# Side-chain replacements in a minibinder for FkpA

The target is the FKBP-type peptidyl-prolyl cis-trans isomerase FkpA from Polaribacter sp. Hel1_85.

Target sequence: MYSETDKMKIIDVTENEIVNKLYVYITEIGIPDFKDKNNPIERKSNPTEMDSIFVNRKGVQLLGNTIDYDNNLFDSADQTWWSLAPTYGLSGQAPSPIKGWIKGFPFFKSGENITNNGPITYNNTGKGYLFIPSGLGYSSINYQLGQTLNALFDKTLVFEVELLDLVENTDHDNDGKPSIKEDTDKDGDPTNDFSDTDNPNLPDYLNPDIN

Starting binder: SLYEEFSKYFKKPEDIQTAVRVVQESGVSEEEAIKAVLRAKKKGFNLKTLHVYVSQGLTKFVIKRLEQ

Folding the sequences together gives this model.
Amino acid sequence: MYSETDKMKIIDVTENEIVNKLYVYITEIGIPDFKDKNNPIERKSNPTEMDSIFVNRKGVQLLGNTIDYDNNLFDSADQTWWSLAPTYGLSGQAPSPIKGWIKGFPFFKSGENITNNGPITYNNTGKGYLFIPSGLGYSSINYQLGQTLNALFDKTLVFEVELLDLVENTDHDNDGKPSIKEDTDKDGDPTNDFSDTDNPNLPDYLNPDIN
Amino acid sequence: SLYEEFSKYFKKPEDIQTAVRVVQESGVSEEEAIKAVLRAKKKGFNLKTLHVYVSQGLTKFVIKRLEQ
Repeated sequence: MYSETDKMKIIDVTENEIVNKLYVYITEIGIPDFKDKNNPIERKSNPTEMDSIFVNRKGVQLLGNTIDYDNNLFDSADQTWWSLAPTYGLSGQAPSPIKGWIKGFPFFKSGENITNNGPITYNNTGKGYLFIPSGLGYSSINYQLGQTLNALFDKTLVFEVELLDLVENTDHDNDGKPSIKEDTDKDGDPTNDFSDTDNPNLPDYLNPDIN
Repeated sequence: SLYEEFSKYFKKPEDIQTAVRVVQESGVSEEEAIKAVLRAKKKGFNLKTLHVYVSQGLTKFVIKRLEQ
């Protein structure tokens, strides 16, 4: 295990006043597309914590010390977009990934989009694993009335992931300012900035009237 | 086909294929989804960001935003 620690990134993430260790293990370093294929100077950056990502994933509950895809797989999907920042839906509740994804995916590089006269395929994608303690995953301390995720509460999760693509510097409200830049309280987390007193539940990064 | 329809408005094959996927995944009528894609183009709304909203089941929300 020590010989592999140079590929294992250990990130301290505070959630609910508890410091959790997130482990990010990168198995393949991606070689992203150029930002403009017709002017190939700069390649895409890693995602920010606010960006939308296009991913393949398999999620496994880590029971004991083994990764058991046959018995403990709880989640698997390919070619799915996720917004790392919460988005508002018609019900007023935004779907969002767990904190372990939000903090982990910025370490990954995306790949190259290929359109050989057909559907898009992806080459040279970043791949690896996220080892997510329950405080950054599904924790009973975060349980809300009516939630049905009890089987996953308080489990360490392992996600095998592949970052296919992203929307660099995502501008969720299309106001010309990337959502990562809308951190009005300067805490490095734009999701908790609420400047519009007329719409107090609408965060700044979703509010086109707040620059 | 959707590809042929969107080739009238988008030059890059990646954009055409993204538009096709938005329509296919939208969960609303094809006519509604096509209108949303074209409105997004007219407003300069990022096409992949539109696809994100659709993939997250937020198609009706983003359609309303595009109408504003």

All structures and outcomes here are predictions from a structural model, unverified by experiment.

## Round 1: S55Q/F61Y

Annotation for S55Q/F61Y: predicted to enhance affinity. In the binder's helix 4, S55 rests against target W81. The longer Q55 keeps that contact, reaches target T80 and hydrogen-bonds to the W81 backbone. In helix 5, F61 only grazes the target's Y88–L90 loop, whereas Y61 settles against G89.

Elsewhere, binder R65 gains a salt bridge to target D171, while binder F45 and Y53 lose their contacts with target N174 and H172. The new backbone bond plausibly helps, though neither replacement is tested alone. Both carry forward.

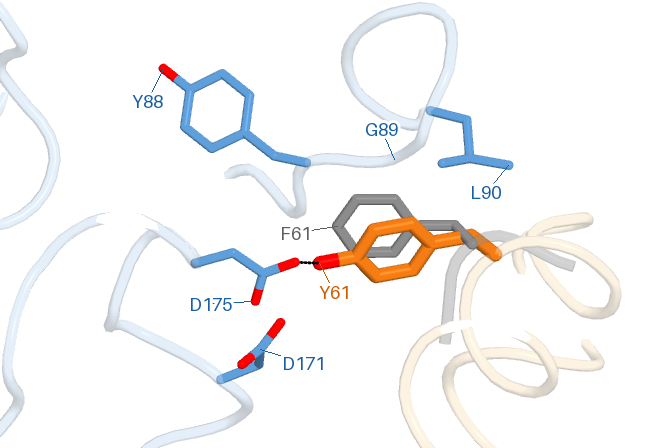
F61Y near target Y88, G89 and L90, with the old side chain gray, the new one orange and target residues blue. Each close-up shows one of several predicted models, with close polar atoms joined by dashes; the text goes by what most predictions agree on, which may be fewer bonds.

## Round 2: T49N/Q56Y

T49N/Q56Y is a large predicted loss for binding. In helix 4, T49 skims target V167 and T170, and N49 has no lasting contact. Q56 hydrogen-bonds to the target's W81 backbone and touches A94, but Y56 meets target K21, Y23 and P133 in a different pose. The bulky ring may not fit the original site. The running best stands.

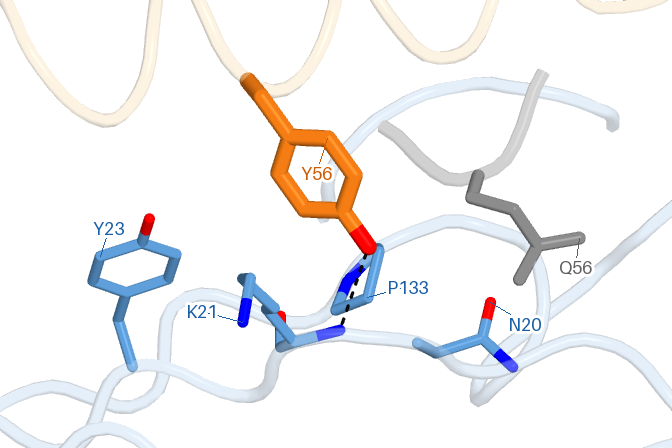
Q56Y near target K21, Y23 and P133, with the old binder laid onto the new pose.

## Round 3: V20I/T49Q

Relative to the running best, V20I/T49Q makes the predicted interaction stronger. Q49 reaches farther than threonine and hydrogen-bonds to target S52. Position 20, in helix 2, has no lasting target contact with either side chain, so any contribution is probably indirect. Binder K48 loses touch with target V167, and binder R65 gives up its salt bridge to target D171. Both replacements are kept.

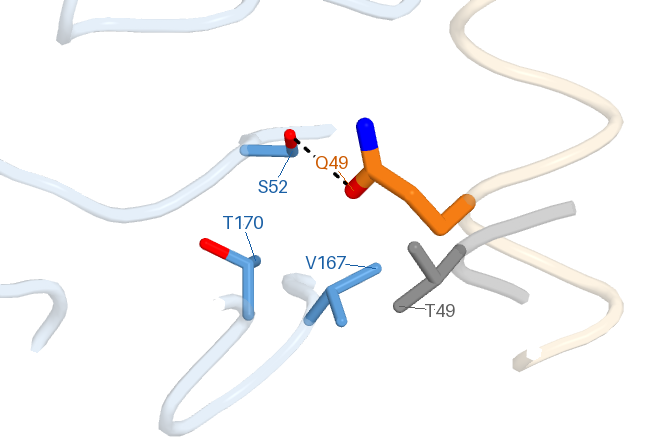
T49Q beside target S52, V167 and T170.

## Round 4: Y61E/K64E

Y61E/K64E in the binder: likely on par with the running best. Y61 lies against target L90 and S91, and E61 retains the L90 contact. Neither K64 nor E64 engages the target steadily. This part of helix 5 seems to tolerate negative charge and do without an aromatic ring, but the running best is unchanged.

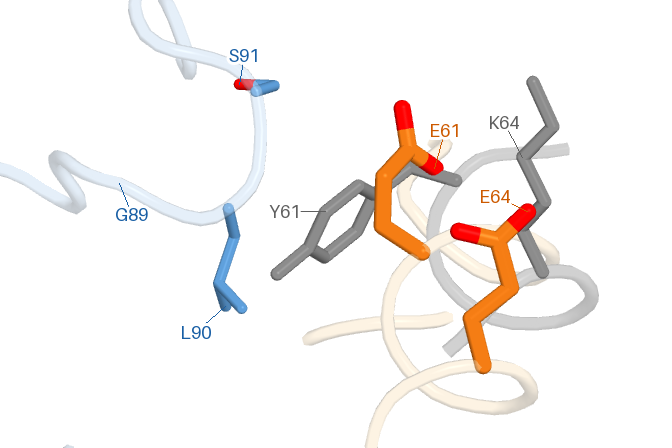
Y61E/K64E near target G89, L90 and S91.

## Round 5: Y53L/Q55I/L58A

Annotation for Y53L/Q55I/L58A: predicted to reduce affinity sharply. In the running best, Y53 touches target L90, Q55 hydrogen-bonds to the backbone of target Q79 and W81, and L58 in helix 5 has no stable contact. The variant cannot be placed reliably. Isoleucine's side chain cannot make Q55's hydrogen bonds, which is one possible cause. The variant is dropped.

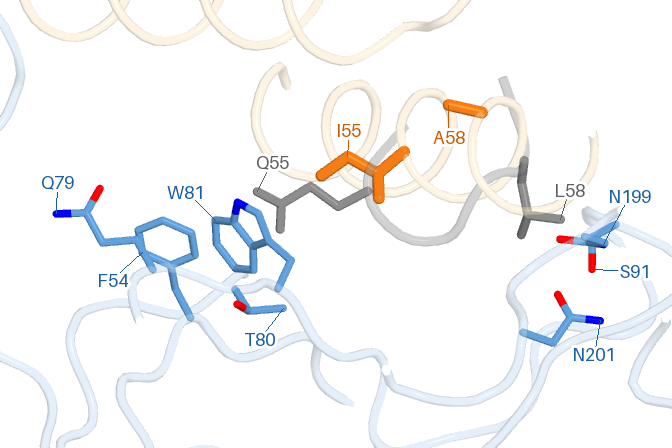
Q55I/L58A near target Q79, W81 and S91, with the variant laid onto the earlier pose.

## Round 6: E14A/V52A

E14A/V52A is a major loss for modelled binding. E14, in helix 2, hydrogen-bonds to target N113 and touches T115, despite the like charge of target D165 nearby. V52, in helix 4, fits against target S52 and W81. Neither alanine holds a contact, and the binder adopts another pose. Trimming both probably removes support from two helices at once, and neither change is kept.

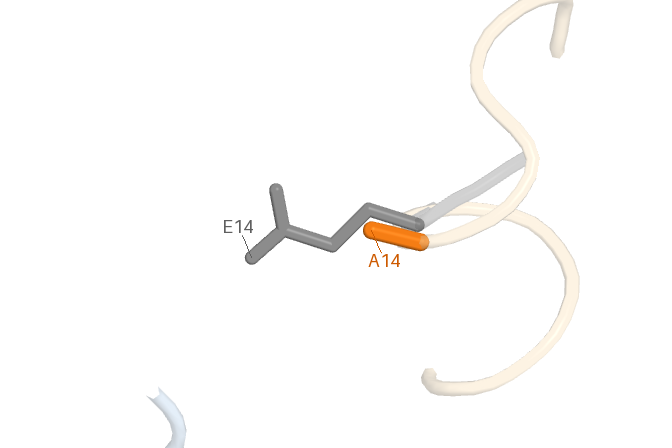
E14A, with the old binder laid onto the new pose and no target residue close enough to draw.

## Round 7: H51F/Q55M

Relative to the running best, H51F/Q55M makes the predicted interaction much weaker. H51 and Q55, a turn apart on helix 4, both touch and hydrogen-bond to target W81. Phenylalanine and methionine offer similar bulk without those polar groups, and no dependable pose emerges. Hydrophobic contact alone appears insufficient here, so the pair is discarded.

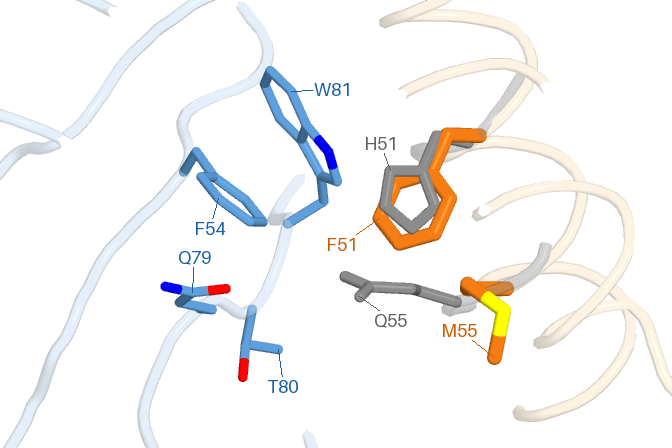
H51F/Q55M near target F54, Q79 and W81, with the variant laid onto the earlier pose.

## Round 8: E14Q/L58I

E14Q/L58I in the binder: likely a far poorer binder than the running best. Q14 loses the glutamate's contacts with target N113 and T115. L58 has no regular partner, while I58 meets target L62 in a different pose. Glutamine preserves glutamate's size, so the charge may matter, although L58I could also be responsible. Neither is retained.

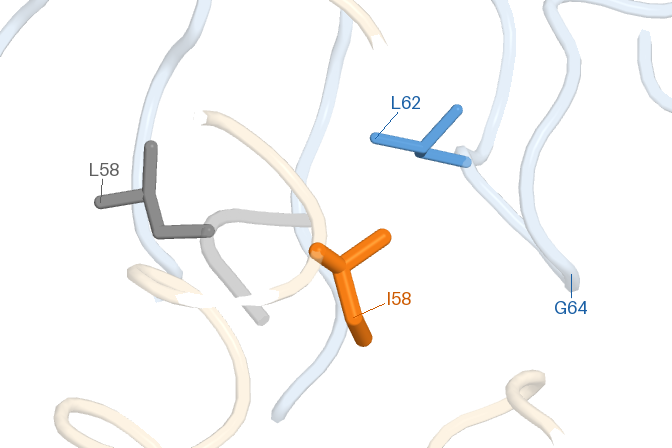
L58I near target L62 and G64, with the old binder laid onto the new pose.

## Round 9: P13Y/R21L/Q56L

Annotation for P13Y/R21L/Q56L: a steep predicted drop in affinity. In helix 2, P13 brushes target T115 and R21 hydrogen-bonds to target Q79. Q56 only skirts target W82, S83 and P95. The variant's placement is uncertain. Leucine cannot supply R21's bond, and replacing proline may alter the helix, but these effects cannot be separated. The running best stays.

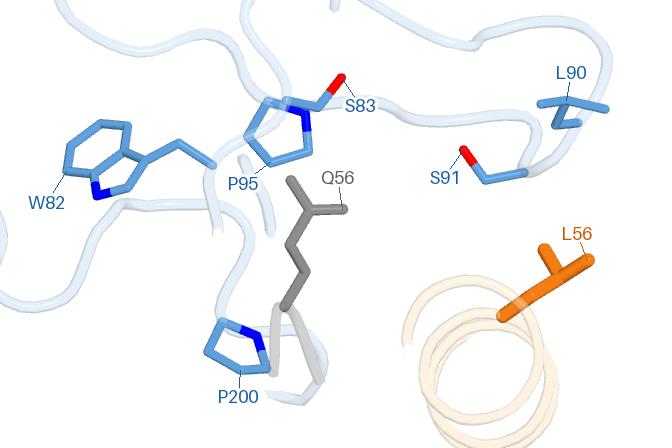
Q56L near target W82, S83 and P95, with the variant laid onto the earlier pose.

## Round 10: K12D/N46H/Y61E

K12D/N46H/Y61E is a predicted gain for binding. In a binder loop, K12 has no steady partner, whereas D12 forms a salt bridge with target K37. In another loop, H46 rests on target V167, which N46 only grazes. E61 contacts target G89 and L90 in place of Y61's L90 and S91.

The pose shifts: binder E14 also pairs with target K37, binder H51 reaches target F54, and binder Q49 loses its bond to target S52. Acidic partners for K37 are an appealing explanation, though no replacement is isolated. All three carry forward.

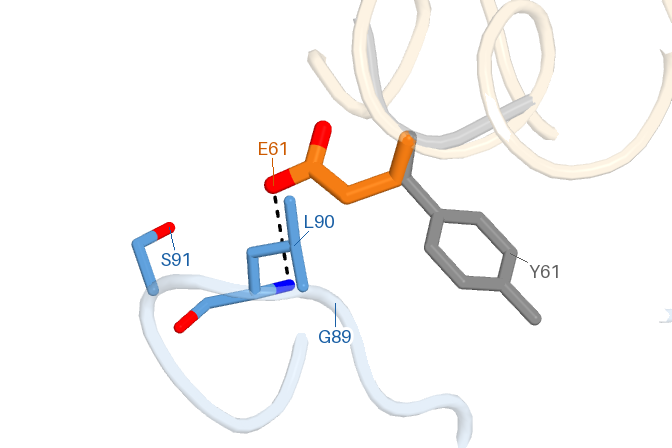
Y61E beside target G89, L90 and S91, with the old binder laid onto the new pose.

## Round 11: Q17V/Q56L/R65Y

Relative to the running best, Q17V/Q56L/R65Y greatly weakens the modelled interaction. Q17, in helix 2, lies along target G118–I120 and hydrogen-bonds to the G118 backbone, while V17 touches only I120. L56 trades Q56's hydrogen bond to target T87 for simple contact. In helix 5, R65's bond to the target's Y88 backbone gives way to Y65 against target I180.

As the pose shifts, binder H51 leaves target F54 and binder Q55 loses its bond to target Q79. The new contacts apparently cannot make up for the lost hydrogen bonds, and the variant is set aside.

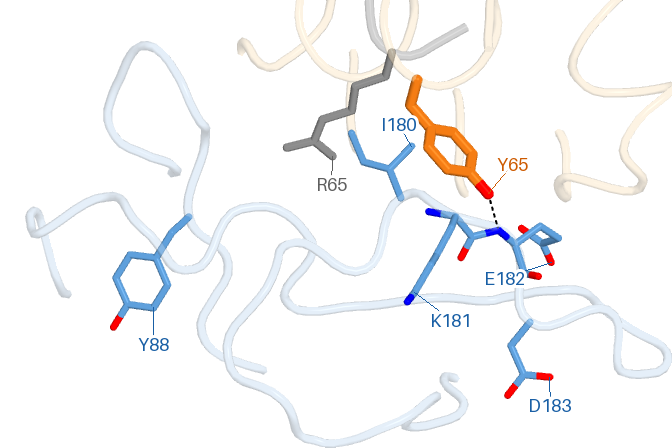
R65Y near target Y88 and I180.

## Round 12: F45A/K48G

F45A/K48G in the binder: likely much poorer than the running best. Loop residue F45 has no lasting target contact here. K48, in helix 4, lies against target W81 and forms a salt bridge with target D165, despite sitting near target K44. Glycine can do neither and may loosen the helix. The model finds no convincing pose, and the pair is dropped.

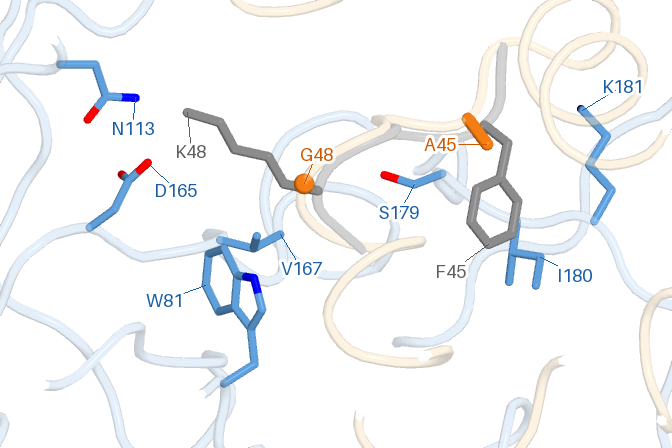
F45A/K48G near target W81, D165 and V167, with the variant laid onto the earlier pose.

## Round 13: H46S/K48H

Annotation for H46S/K48H: strongly affinity-reducing in the model. S46 loses H46's contact with target V167. H48 touches target W81 and V167 but, being shorter than lysine and mostly neutral, lacks the D165 salt bridge. In the shifted pose, binder Y53 and R65 both bond to target D171, evidently without compensating. The running best holds.

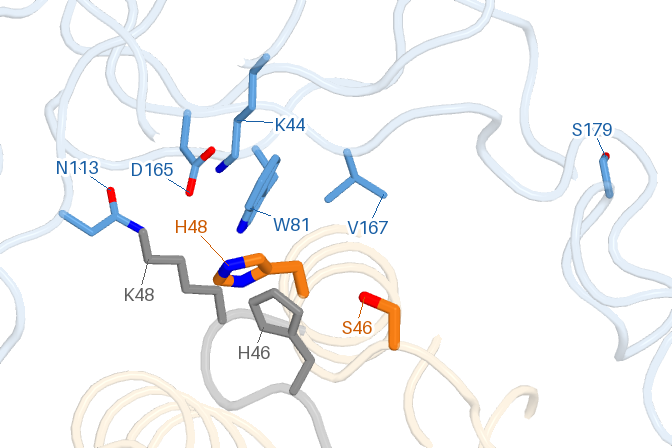
H46S/K48H near target W81, D165 and V167.

## Round 14: D12E/K48E/Q49R

D12E/K48E/Q49R is a heavy predicted loss for binding. E12 lengthens the partner of target K37, and R49 adds charge where Q49 skims target S52 and V167. E48 would put an acid beside target D165, plausibly turning attraction into repulsion. With no trustworthy pose, that remains an inference. None is kept.

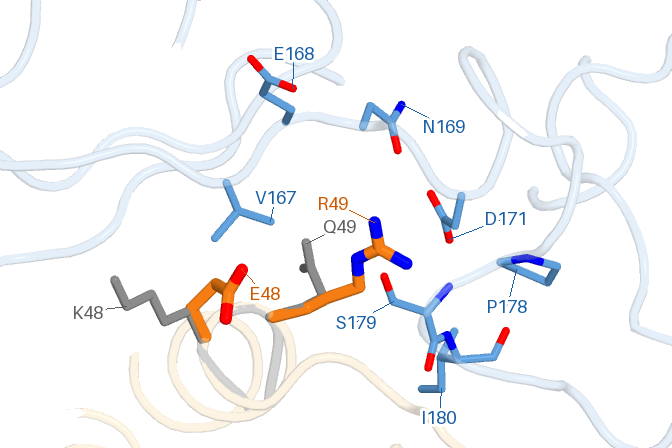
K48E/Q49R near target V167, E168 and D171, with the variant laid onto the earlier pose.

## Round 15: P13H/Q49L

Relative to the running best, P13H/Q49L makes the expected interaction far weaker. P13 only brushes target T115, and Q49 sits loosely by target S52 and V167, yet the variant has no well-defined placement. These light contacts do not explain the result. The pair is discarded.

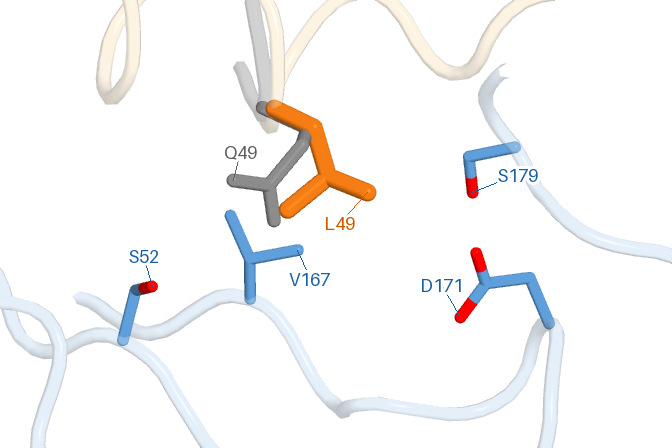
Q49L near target S52 and V167, with the variant laid onto the earlier pose.

## Round 16: R21E/Y53F

R21E/Y53F in the binder: likely a poorer binder than the running best. E21 loses arginine's hydrogen bond to target Q79 and merely grazes target I120. F53 sits more closely against target T87 than Y53 does. The pose shifts, bringing binder R65 to target N174 and taking binder H51 off target F54. The losses seem to outweigh the gains, and the running best remains.

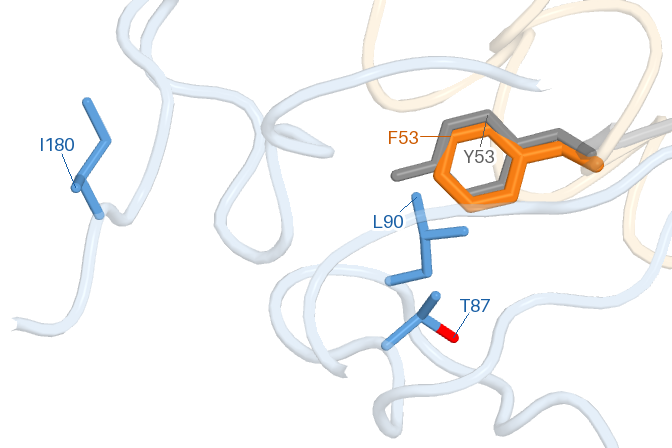
Y53F near target T87, L90 and I180.

## Round 17: K48R/Q55R/R65Y

Annotation for K48R/Q55R/R65Y: predicted to reduce affinity greatly. R48 keeps the charge that pairs with target D165, but is bulkier. R55 replaces the amide bonded to the target's Q79 and W81 backbone, and Y65 replaces the arginine bonded to the target's Y88 backbone. No reliable pose results, perhaps because two arginines crowd target W81. The variant is dropped.

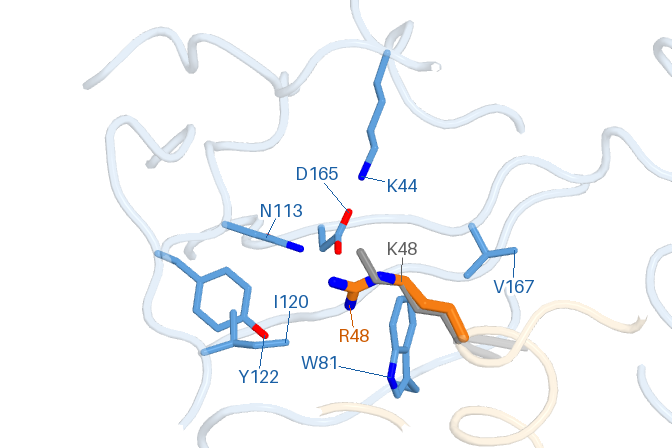
K48R near target K44, W81 and D165, with the variant laid onto the earlier pose.

## The final design

The best design comes from round 10 and carries K12D/V20I/N46H/Q49Q's parent change T49Q/S55Q/F61E relative to the start. It is predicted to bind far better than the starting binder, with a confidently modelled interface.

Final binder: SLYEEFSKYFKDPEDIQTAIRVVQESGVSEEEAIKAVLRAKKKGFHLKQLHVYVQQGLTKEVIKRLEQ

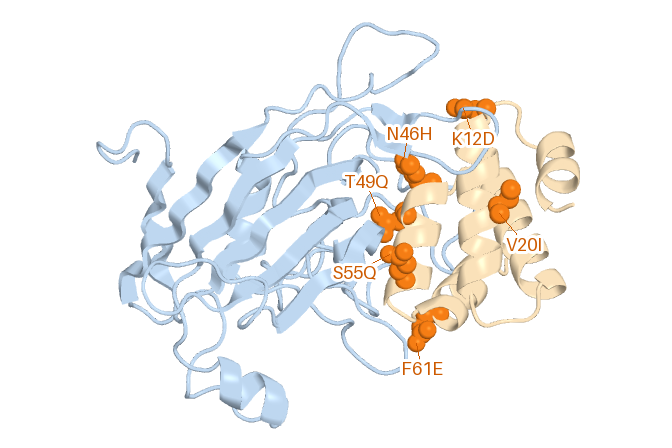
The final complex, with the target pale blue, the binder pale orange and side chains that differ from the start as orange spheres.

## What this target wants from a binder

The predictions favor a helix 4 fitted around target W81. That means binder K48 bridging to target D165, H51 providing a ring that can hydrogen-bond, V52 supplying compact hydrophobic contact, and Q55 reaching the target backbone with its amide.

Around helix 2, they favor acidic binder residues at 12 and 14 facing target K37, with E14 also bonding to target N113. Binder Q17 and R21 supply long hydrogen-bonding side chains for target G118 and Q79. At the edges, binder H46 rests on target V167, while binder Q56 and R65 bond to target T87 and Y88. Binder position 61 accommodates either tyrosine or glutamate.

The predictions disfavor swapping these hydrogen-bonding residues for hydrophobic ones, trimming E14 and V52, or replacing K48, even with arginine. Variants that replace binder P13 also fare poorly, for unclear reasons. Every round changes several residues together, so the evidence is firmer for these combinations than for any single position.